Client: The target is a DJ-1/PfpI family protein from Brachyspira intermedia.

Target sequence: MIKYFVDNNLTIGAICHGQQTLISAKVLEGKDATCYIGIRDDLMNAKANYKDEKVVVCGNIITSRCPDDLPYFAKEIIKKLK

Starting nanobody, numbered sequentially: QVQLVESGGGSVQAGGSLRLSCAASGNLENPFLAGWFRQGPGKEREGVASIIPAFGAPYYTDSVKGRFTISQDNAKNTIYLQMNSLKPEDTAMYFCAGPEYKEIDGIFILLRPYWGRGTQVTVSS

A model of the two together, with the target as the first chain:
Amino acid sequence: MIKYFVDNNLTIGAICHGQQTLISAKVLEGKDATCYIGIRDDLMNAKANYKDEKVVVCGNIITSRCPDDLPYFAKEIIKKLK
Amino acid sequence: QVQLVESGGGSVQAGGSLRLSCAASGNLENPFLAGWFRQGPGKEREGVASIIPAFGAPYYTDSVKGRFTISQDNAKNTIYLQMNSLKPEDTAMYFCAGPEYKEIDGIFILLRPYWGRGTQVTVSS
Repeated sequence: MIKYFVDNNLTIGAICHGQQTLISAKVLEGKDATCYIGIRDDLMNAKANYKDEKVVVCGNIITSRCPDDLPYFAKEIIKKLK
Repeated sequence: QVQLVESGGGSVQAGGSLRLSCAASGNLENPFLAGWFRQGPGKEREGVASIIPAFGAPYYTDSVKGRFTISQDNAKNTIYLQMNSLKPEDTAMYFCAGPEYKEIDGIFILLRPYWGRGTQVTVSS
């Protein structure tokens, strides 16, 4: 029920290959995102706006590329605490 | 009901060290993404450090990098903040907080956040 969580504004995090699940759920069209380089073409074929950045925030979806980017991923995650 | 309980605060001279603990108790169904926050006199609450348990990759705000270390003990459902080389500007109420999260098919869903009551840290010059 990934689409349900996205549609209800729950914060979603994906890093490295986890974006494949978002691609399969068809929730990335028109959205800024990043991913592990090995699935970049899959992300682009899903019509996402690929950004080669350590972390990309698009609404309630937060994406990062690899384990080295985890500090930046974590920073954006804690900003969602209110 | 989940509770976050901070401990380890106190008064210390500049250059000193303190170790804060945050214990999670209650009926936890999901792991926690835990963070430390602080609010100094007349200032807004700011994030200090966080850690994602599944990855072990900590984040630190710039003003504490190299001086503070976040760590965790999964067996005790506890996270720690080791604070070294303390400065008067570190004086604040320190809170631990974080959402529970659920991993579904390789992604993370952030769930309801919880906040502790805070522990006071006072650093005198």

Consultant: All structures, and all verdicts on whether binding rises, falls or holds, are computed rather than measured.

Client: Round 1 makes G98M+G106P+I107G+L110F in the nanobody's CDR3. The glycines graze target L81 and G18, I107 packs against target I2, I12, G18, T21 and L22, and L110 contacts target T11 and I77. Does this make the association less stable?

Consultant: Yes, it is predicted to be less stable, with no reliable pose. Stripping away the well-packed I107 side chain is a plausible cause, though no mutation is tested alone. The starting design remains the reference.

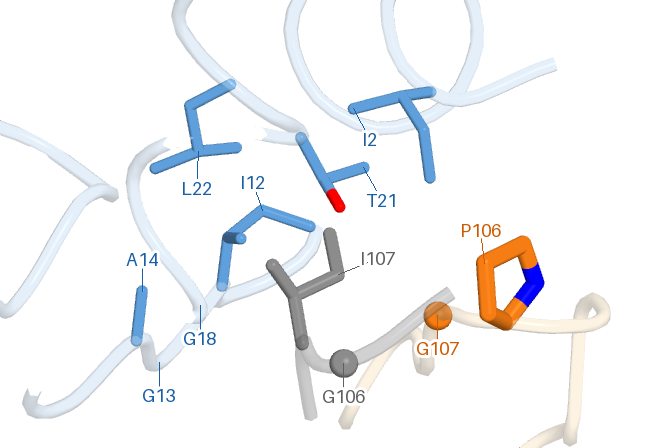
I107G and G106P, overlaid on the earlier pose near target I2, T21 and L22, with old side chains gray, new ones orange and target residues blue. These views use one predicted model apiece and draw its polar contacts as dashes; the discussion ignores those that don't recur across predictions.

Client: Round 2 is G98Y+D105S+G106L+I109Q. Besides those glycines, it replaces D105, which makes a backbone hydrogen bond to target T21, and I109, which rests on target F5, L10 and I12. Will it bind worse?

Consultant: Yes, far worse in the prediction, again without a trustworthy pose. Polar glutamine probably suits that greasy patch poorly, and the enlarged glycine positions may lack room.

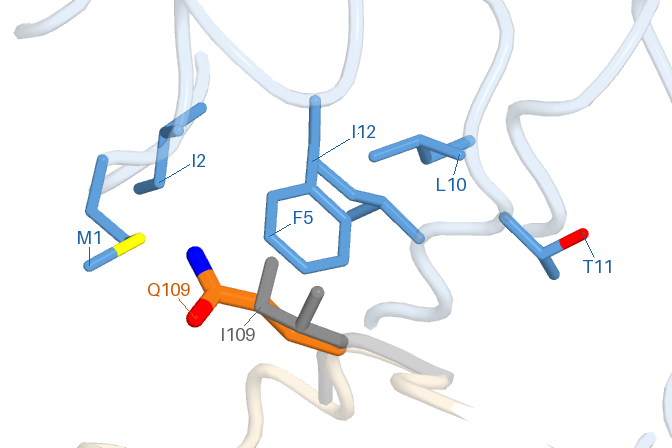
I109Q beside target F5, L10 and I12.

Client: Round 3 is P58T+F108Y+I109V. P58 in CDR2 grazes target P71, F108 has a backbone-to-backbone hydrogen bond with target G13, and I109 covers the greasy patch. What does this do to affinity?

Consultant: It raises predicted affinity greatly, and this becomes the reference. T58 still only grazes P71, Y108 keeps the bond but loses its packing on G13, and V109 holds F5 and L10 without I12. These contacts don't explain the gain.

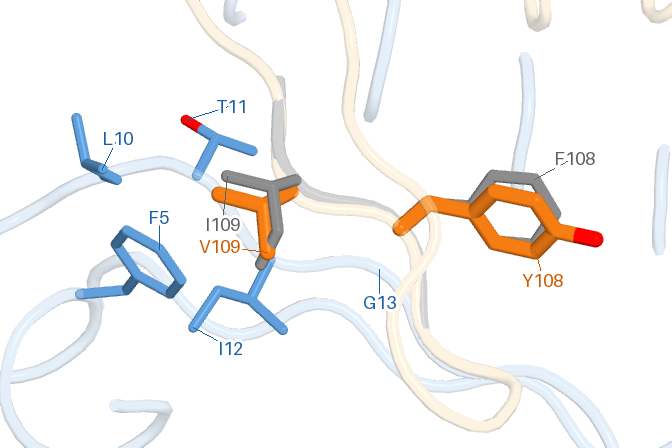
I109V and F108Y near target F5, L10, I12 and G13.

Client: Round 4 is Y59F+I104L+Y108W. In the reference, Y59 lies against target K75 and I78, I104 against target I2 and F5, and Y108 bonds to G13. True or false: this strengthens binding.

Consultant: False; predicted binding gets much weaker. F59 shifts to target L70, P71 and A74, L104 loses I2, and W108 adds target I15. The new packing may not make up for the grip lost at either end of the site.

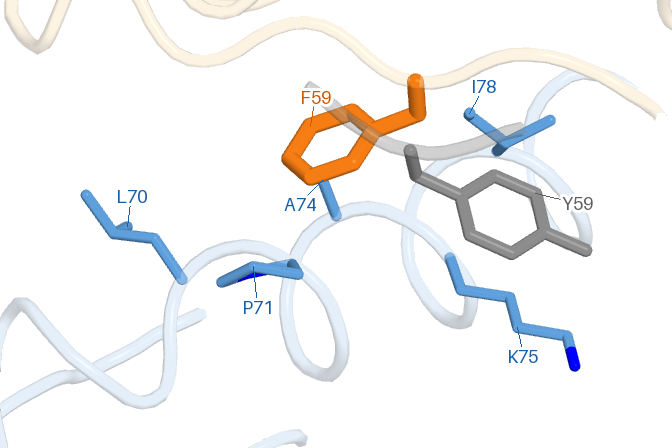
Y59F among target L70, P71, A74, K75 and I78.

Client: Round 5 is F32Y+I52L+T58S+Y108F. F32 in CDR1 touches target F73, I52 touches target F73 and A74, T58 grazes P71, and Y108 bonds to G13. Does this favour or disfavour binding?

Consultant: It strongly disfavours modelled binding. Y32 has no stable contact, L52 trades F73 for L70, and F108 keeps the backbone bond. Uncovering the hydrophobic F73 ring may contribute.

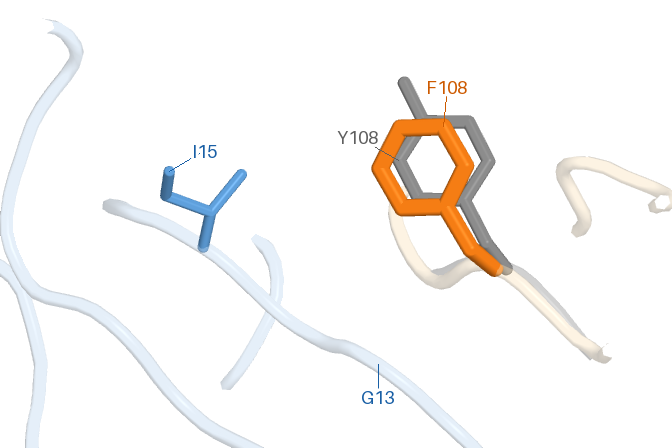
Y108F near target G13 and I15.

Client: Round 6 is Y59F+G106N+Y108F+L110F. Y59 touches K75 and I78, G106 grazes G18, and Y108 bonds to G13. L110 pairs its backbone with target T11 and packs on I77. Is the complex destabilised?

Consultant: Yes, it is computed to be less stable. F110 adds target F73 and both backbone bonds survive, but F59 loses I78 and N106 makes only glancing contact. Extra aromatic packing apparently cannot offset the other changes.

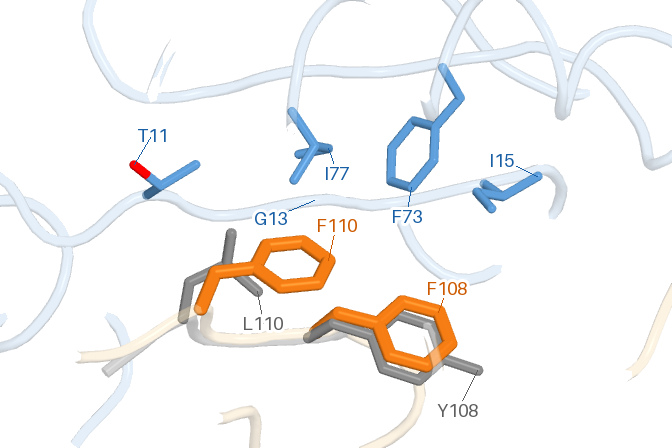
L110F and Y108F near target T11, G13, F73 and I77.

Client: Round 7 is F55V+T58V+Y59N+D105N. On the target, F55 covers L70, T58 grazes P71, Y59 covers K75 and I78, and D105 bonds to T21. Is this variant a worse binder?

Consultant: Yes, it is expected to be worse. N105 keeps the T21 bond and N59 gains one to the P71 backbone, but N59 leaves K75 and I78, and V55 scarcely reaches L70. A hydrogen bond seems a poor exchange for two aromatic rings along this helix.

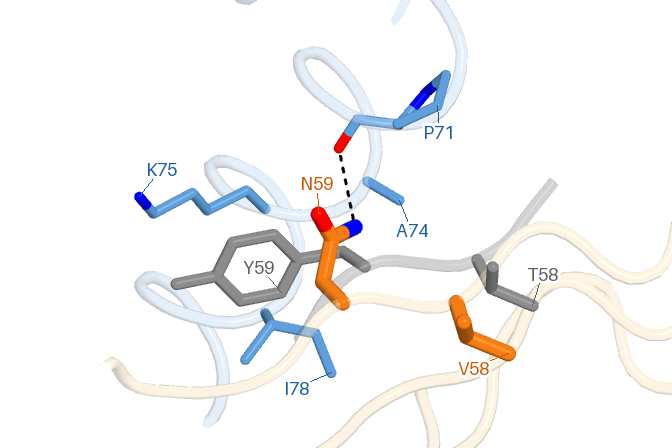
Y59N and T58V near target P71, K75 and I78.

Client: Round 8 is F32I+Y59F+I104L+D105N. The old residues touch target F73, K75 and I78, I2 and F5, and T21, respectively. What happens to affinity?

Consultant: Predicted affinity drops. F59 and N105 preserve their contacts, while I32 loses F73 and L104 again misses I2. Shape may matter as well as greasiness, since leucine branches farther from the backbone than isoleucine.

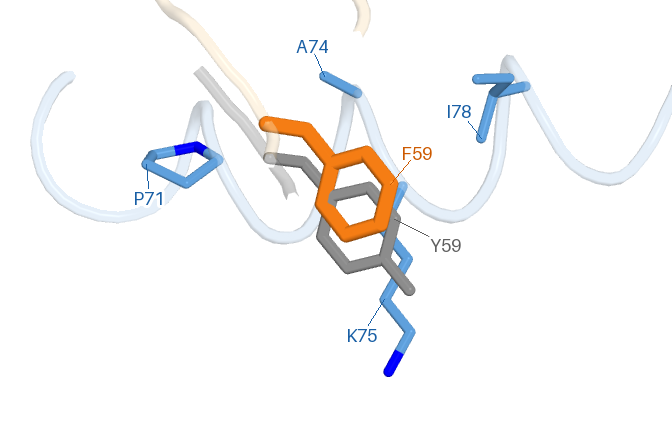
Y59F beside target K75 and I78.

Client: Round 9 is L33V+A57N+G106A+V109D. L33 sits on target A74 and I77, A57 on L70, G106 near G18, and V109 on F5 and L10. True or false: binding improves.

Consultant: False; it is predicted to be far weaker, and no convincing pose emerges. Burying a charged aspartate against F5 and L10 is probably costly, echoing glutamine at that position in round 2.

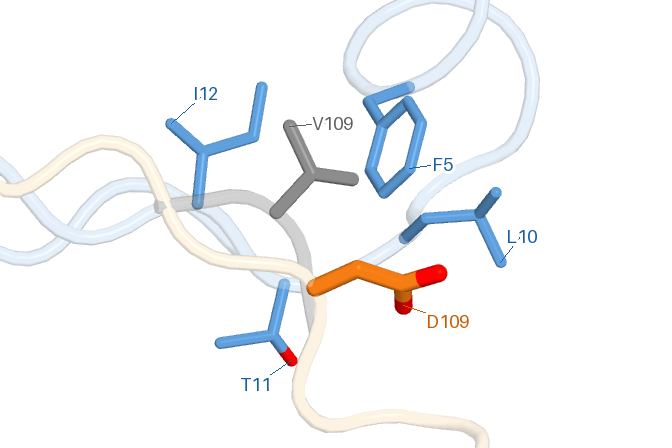
V109D beside target F5, L10 and I12.

Client: Round 10 is L33I+P99Q+Y108F+L111F. L33 touches A74 and I77, P99 rests on target L81, Y108 bonds to G13, and L111 grazes target L10. How do you rate the effect on binding?

Consultant: The prediction is unfavourable. F108 reaches F73 and Q99 adds I77, but I33 swaps A74 for I78 and F111 finds no lasting contact. Unchanged F32, Y59 and I104 lose F73, I78 and I2 respectively, which may outweigh the additions.

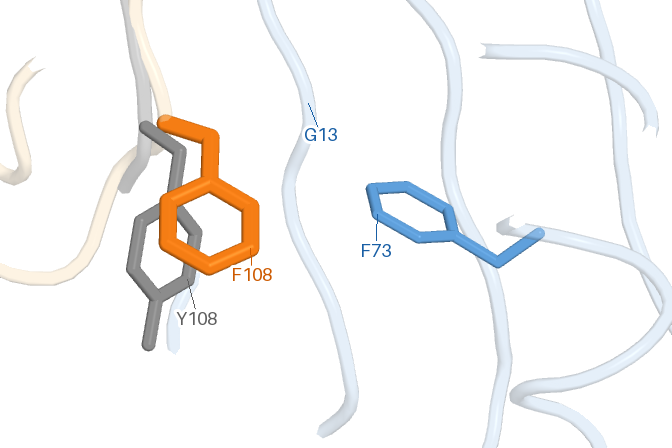
Y108F near target G13 and F73.

Client: Round 11 is L33F+I52G+I104V+L110I. L33 touches A74 and I77, I52 touches F73 and A74, I104 touches I2 and F5, and L110 touches T11 and I77. Does the association lose stability?

Consultant: Yes, a great deal in the model. I110 keeps its contacts and F33 adds I78, but G52 loses its hold and V104 misses I2. The smaller side chains probably leave gaps over hydrophobic target surface.

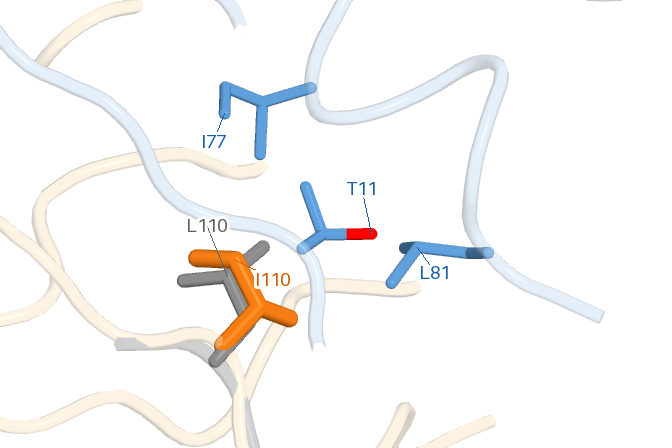
L110I near target T11, I77 and L81.

Client: Round 12 is L33F+G98V+I107L+P113L. L33 lies on A74 and I77, G98 and P113 graze L81, and I107 fills the pocket around target I2, T21 and L22. Will binding be worse?

Consultant: Yes, predicted binding is far worse. L107 trades G18 for target A14, L113 packs on L81, and F33 moves from A74 to I78. Nanobody F37 and S50 lose L81 and I78, so the added bulk may displace neighbours along the helix.

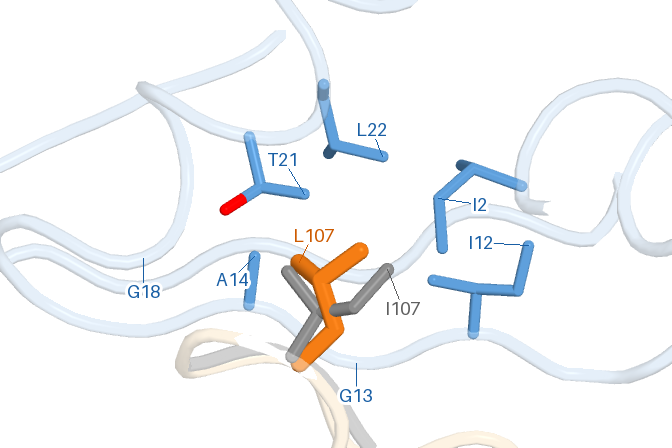
I107L among target I2, I12, A14, T21 and L22.

Client: Round 13 is Y59L+P99L+Y108K. Y59 covers K75 and I78, P99 touches L81, and Y108 bonds to G13. Where does affinity go?

Consultant: Sharply down, by prediction. L59 touches only A74, while L99 keeps L81 and K108 keeps the backbone bond. Losing both tyrosine rings may be responsible; that bond alone does not preserve predicted affinity.

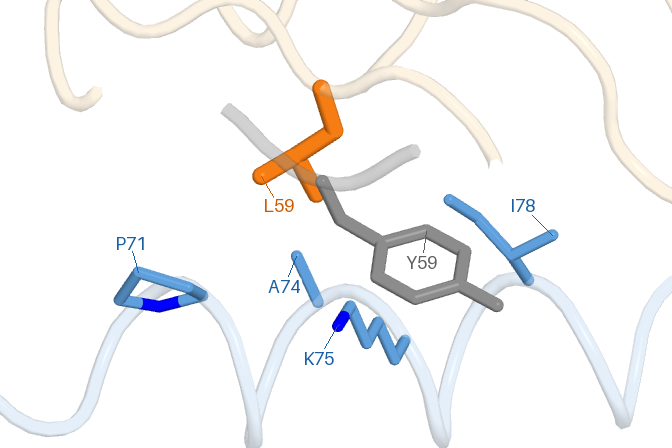
Y59L near target A74, K75 and I78.

Client: Round 14 is L33G+S50K+I52A+T58I. L33 packs against A74 and I77, S50 against I78, and I52 against F73 and A74, while T58 grazes P71. True or false: this tightens binding.

Consultant: False; computed binding weakens. K50 hydrogen-bonds to the backbone of target I78, K79 and L81, but G33 and A52 give up their packing. As in round 7, new polar bonds seem not to repay lost hydrophobic cover.

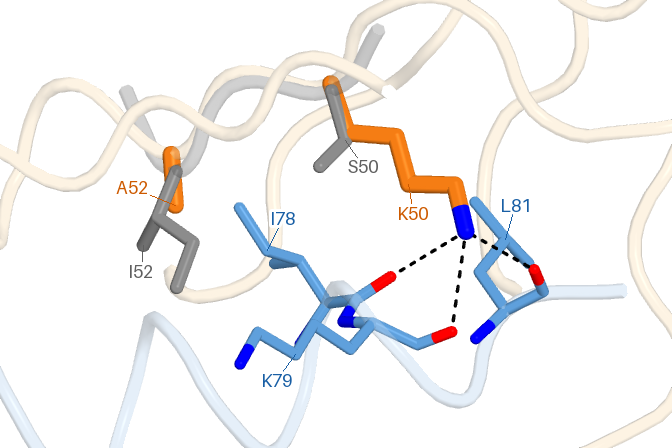
S50K and I52A near target I78, K79 and L81, with the old binder overlaid on the new pose.

Client: Round 15 is L33E+I52L+P99V+I107V. L33 touches A74 and I77, I52 touches F73 and A74, P99 touches L81, and I107 sits in the I2 pocket. Does this help or hinder binding?

Consultant: It helps predicted binding, and this becomes the reference. E33 keeps A74 and I77, presumably through its carbon stem, L52 covers L70 and A74, V99 keeps L81, and V107 holds I2, T21 and L22. Nanobody F32 gains I77, Y108 packs on G13 and V109 gains I12, suggesting closer seating. No single mutation can be credited, and I52L also appeared in unsuccessful round 5.

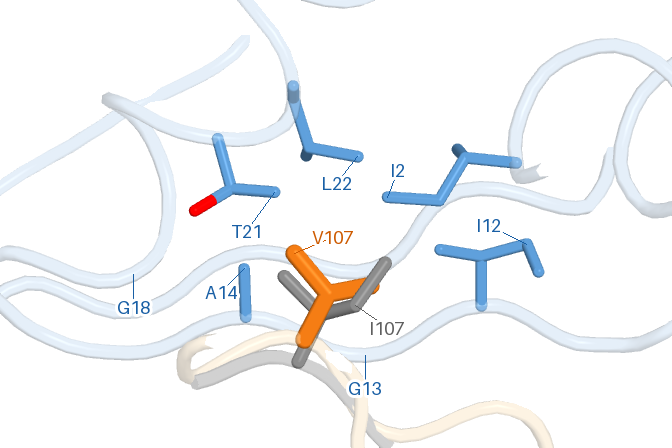
I107V near target I2, T21 and L22.

Client: Round 16 is A54E+D105E+P113N. A54 has no steady contact, D105 both bonds to and packs on T21, and P113 now rests on L81. Is the association less stable?

Consultant: Yes, much less, according to the model. E54 contacts nothing steadily, N113 keeps L81, and the longer E105 keeps the bond but loses its packing. Nanobody F32 also loses F73 and I77, and L52 loses L70, so the fit probably loosens well beyond the mutations.

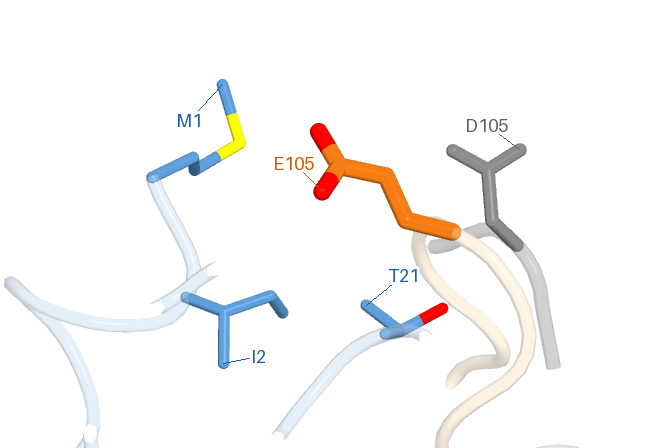
D105E near target M1, I2 and T21.

Client: Which design is best overall, and what does this target want?

Consultant: The round 15 design is predicted to bind far better than the start, with a confidently modelled interface. It carries L33E+I52L+P58T+P99V+I107V+F108Y+I109V.

Final sequence: QVQLVESGGGSVQAGGSLRLSCAASGNLENPFEAGWFRQGPGKEREGVASILPAFGATYYTDSVKGRFTISQDNAKNTIYLQMNSLKPEDTAMYFCAGVEYKEIDGVYVLLRPYWGRGTQVTVSS

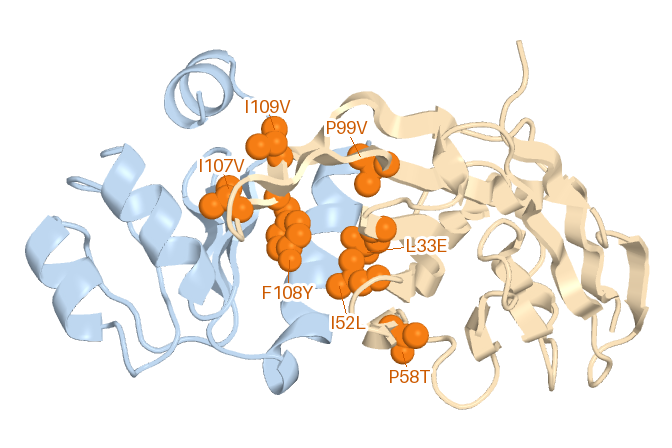
The final complex, with the target pale blue, the binder pale orange and side chains changed from the start as orange spheres.

Consultant: The predictions favour a CDR3 that pairs with the target's strand, nanobody Y108 with G13 and L110 with T11, while D105 bonds to T21. Around that anchor, they favour branched hydrophobic side chains: I104 on target I2 and F5, V107 on I2, T21 and L22, and V109 on F5, L10 and I12.

Along the target helix from L70 to L81, they favour aromatic cover from nanobody F32, F37, F55, Y59 and W115, filled in by L52 and V99. Position 33 tolerates glutamate.

They disfavour polar residues at 109, cutting 52 or 107 down to glycine, enlarging G98 or G106, and trading packing for hydrogen bonds. Every variant replacing Y59, I104, D105 or Y108 also fares worse, although mutations always come in groups, so each preference is an inference.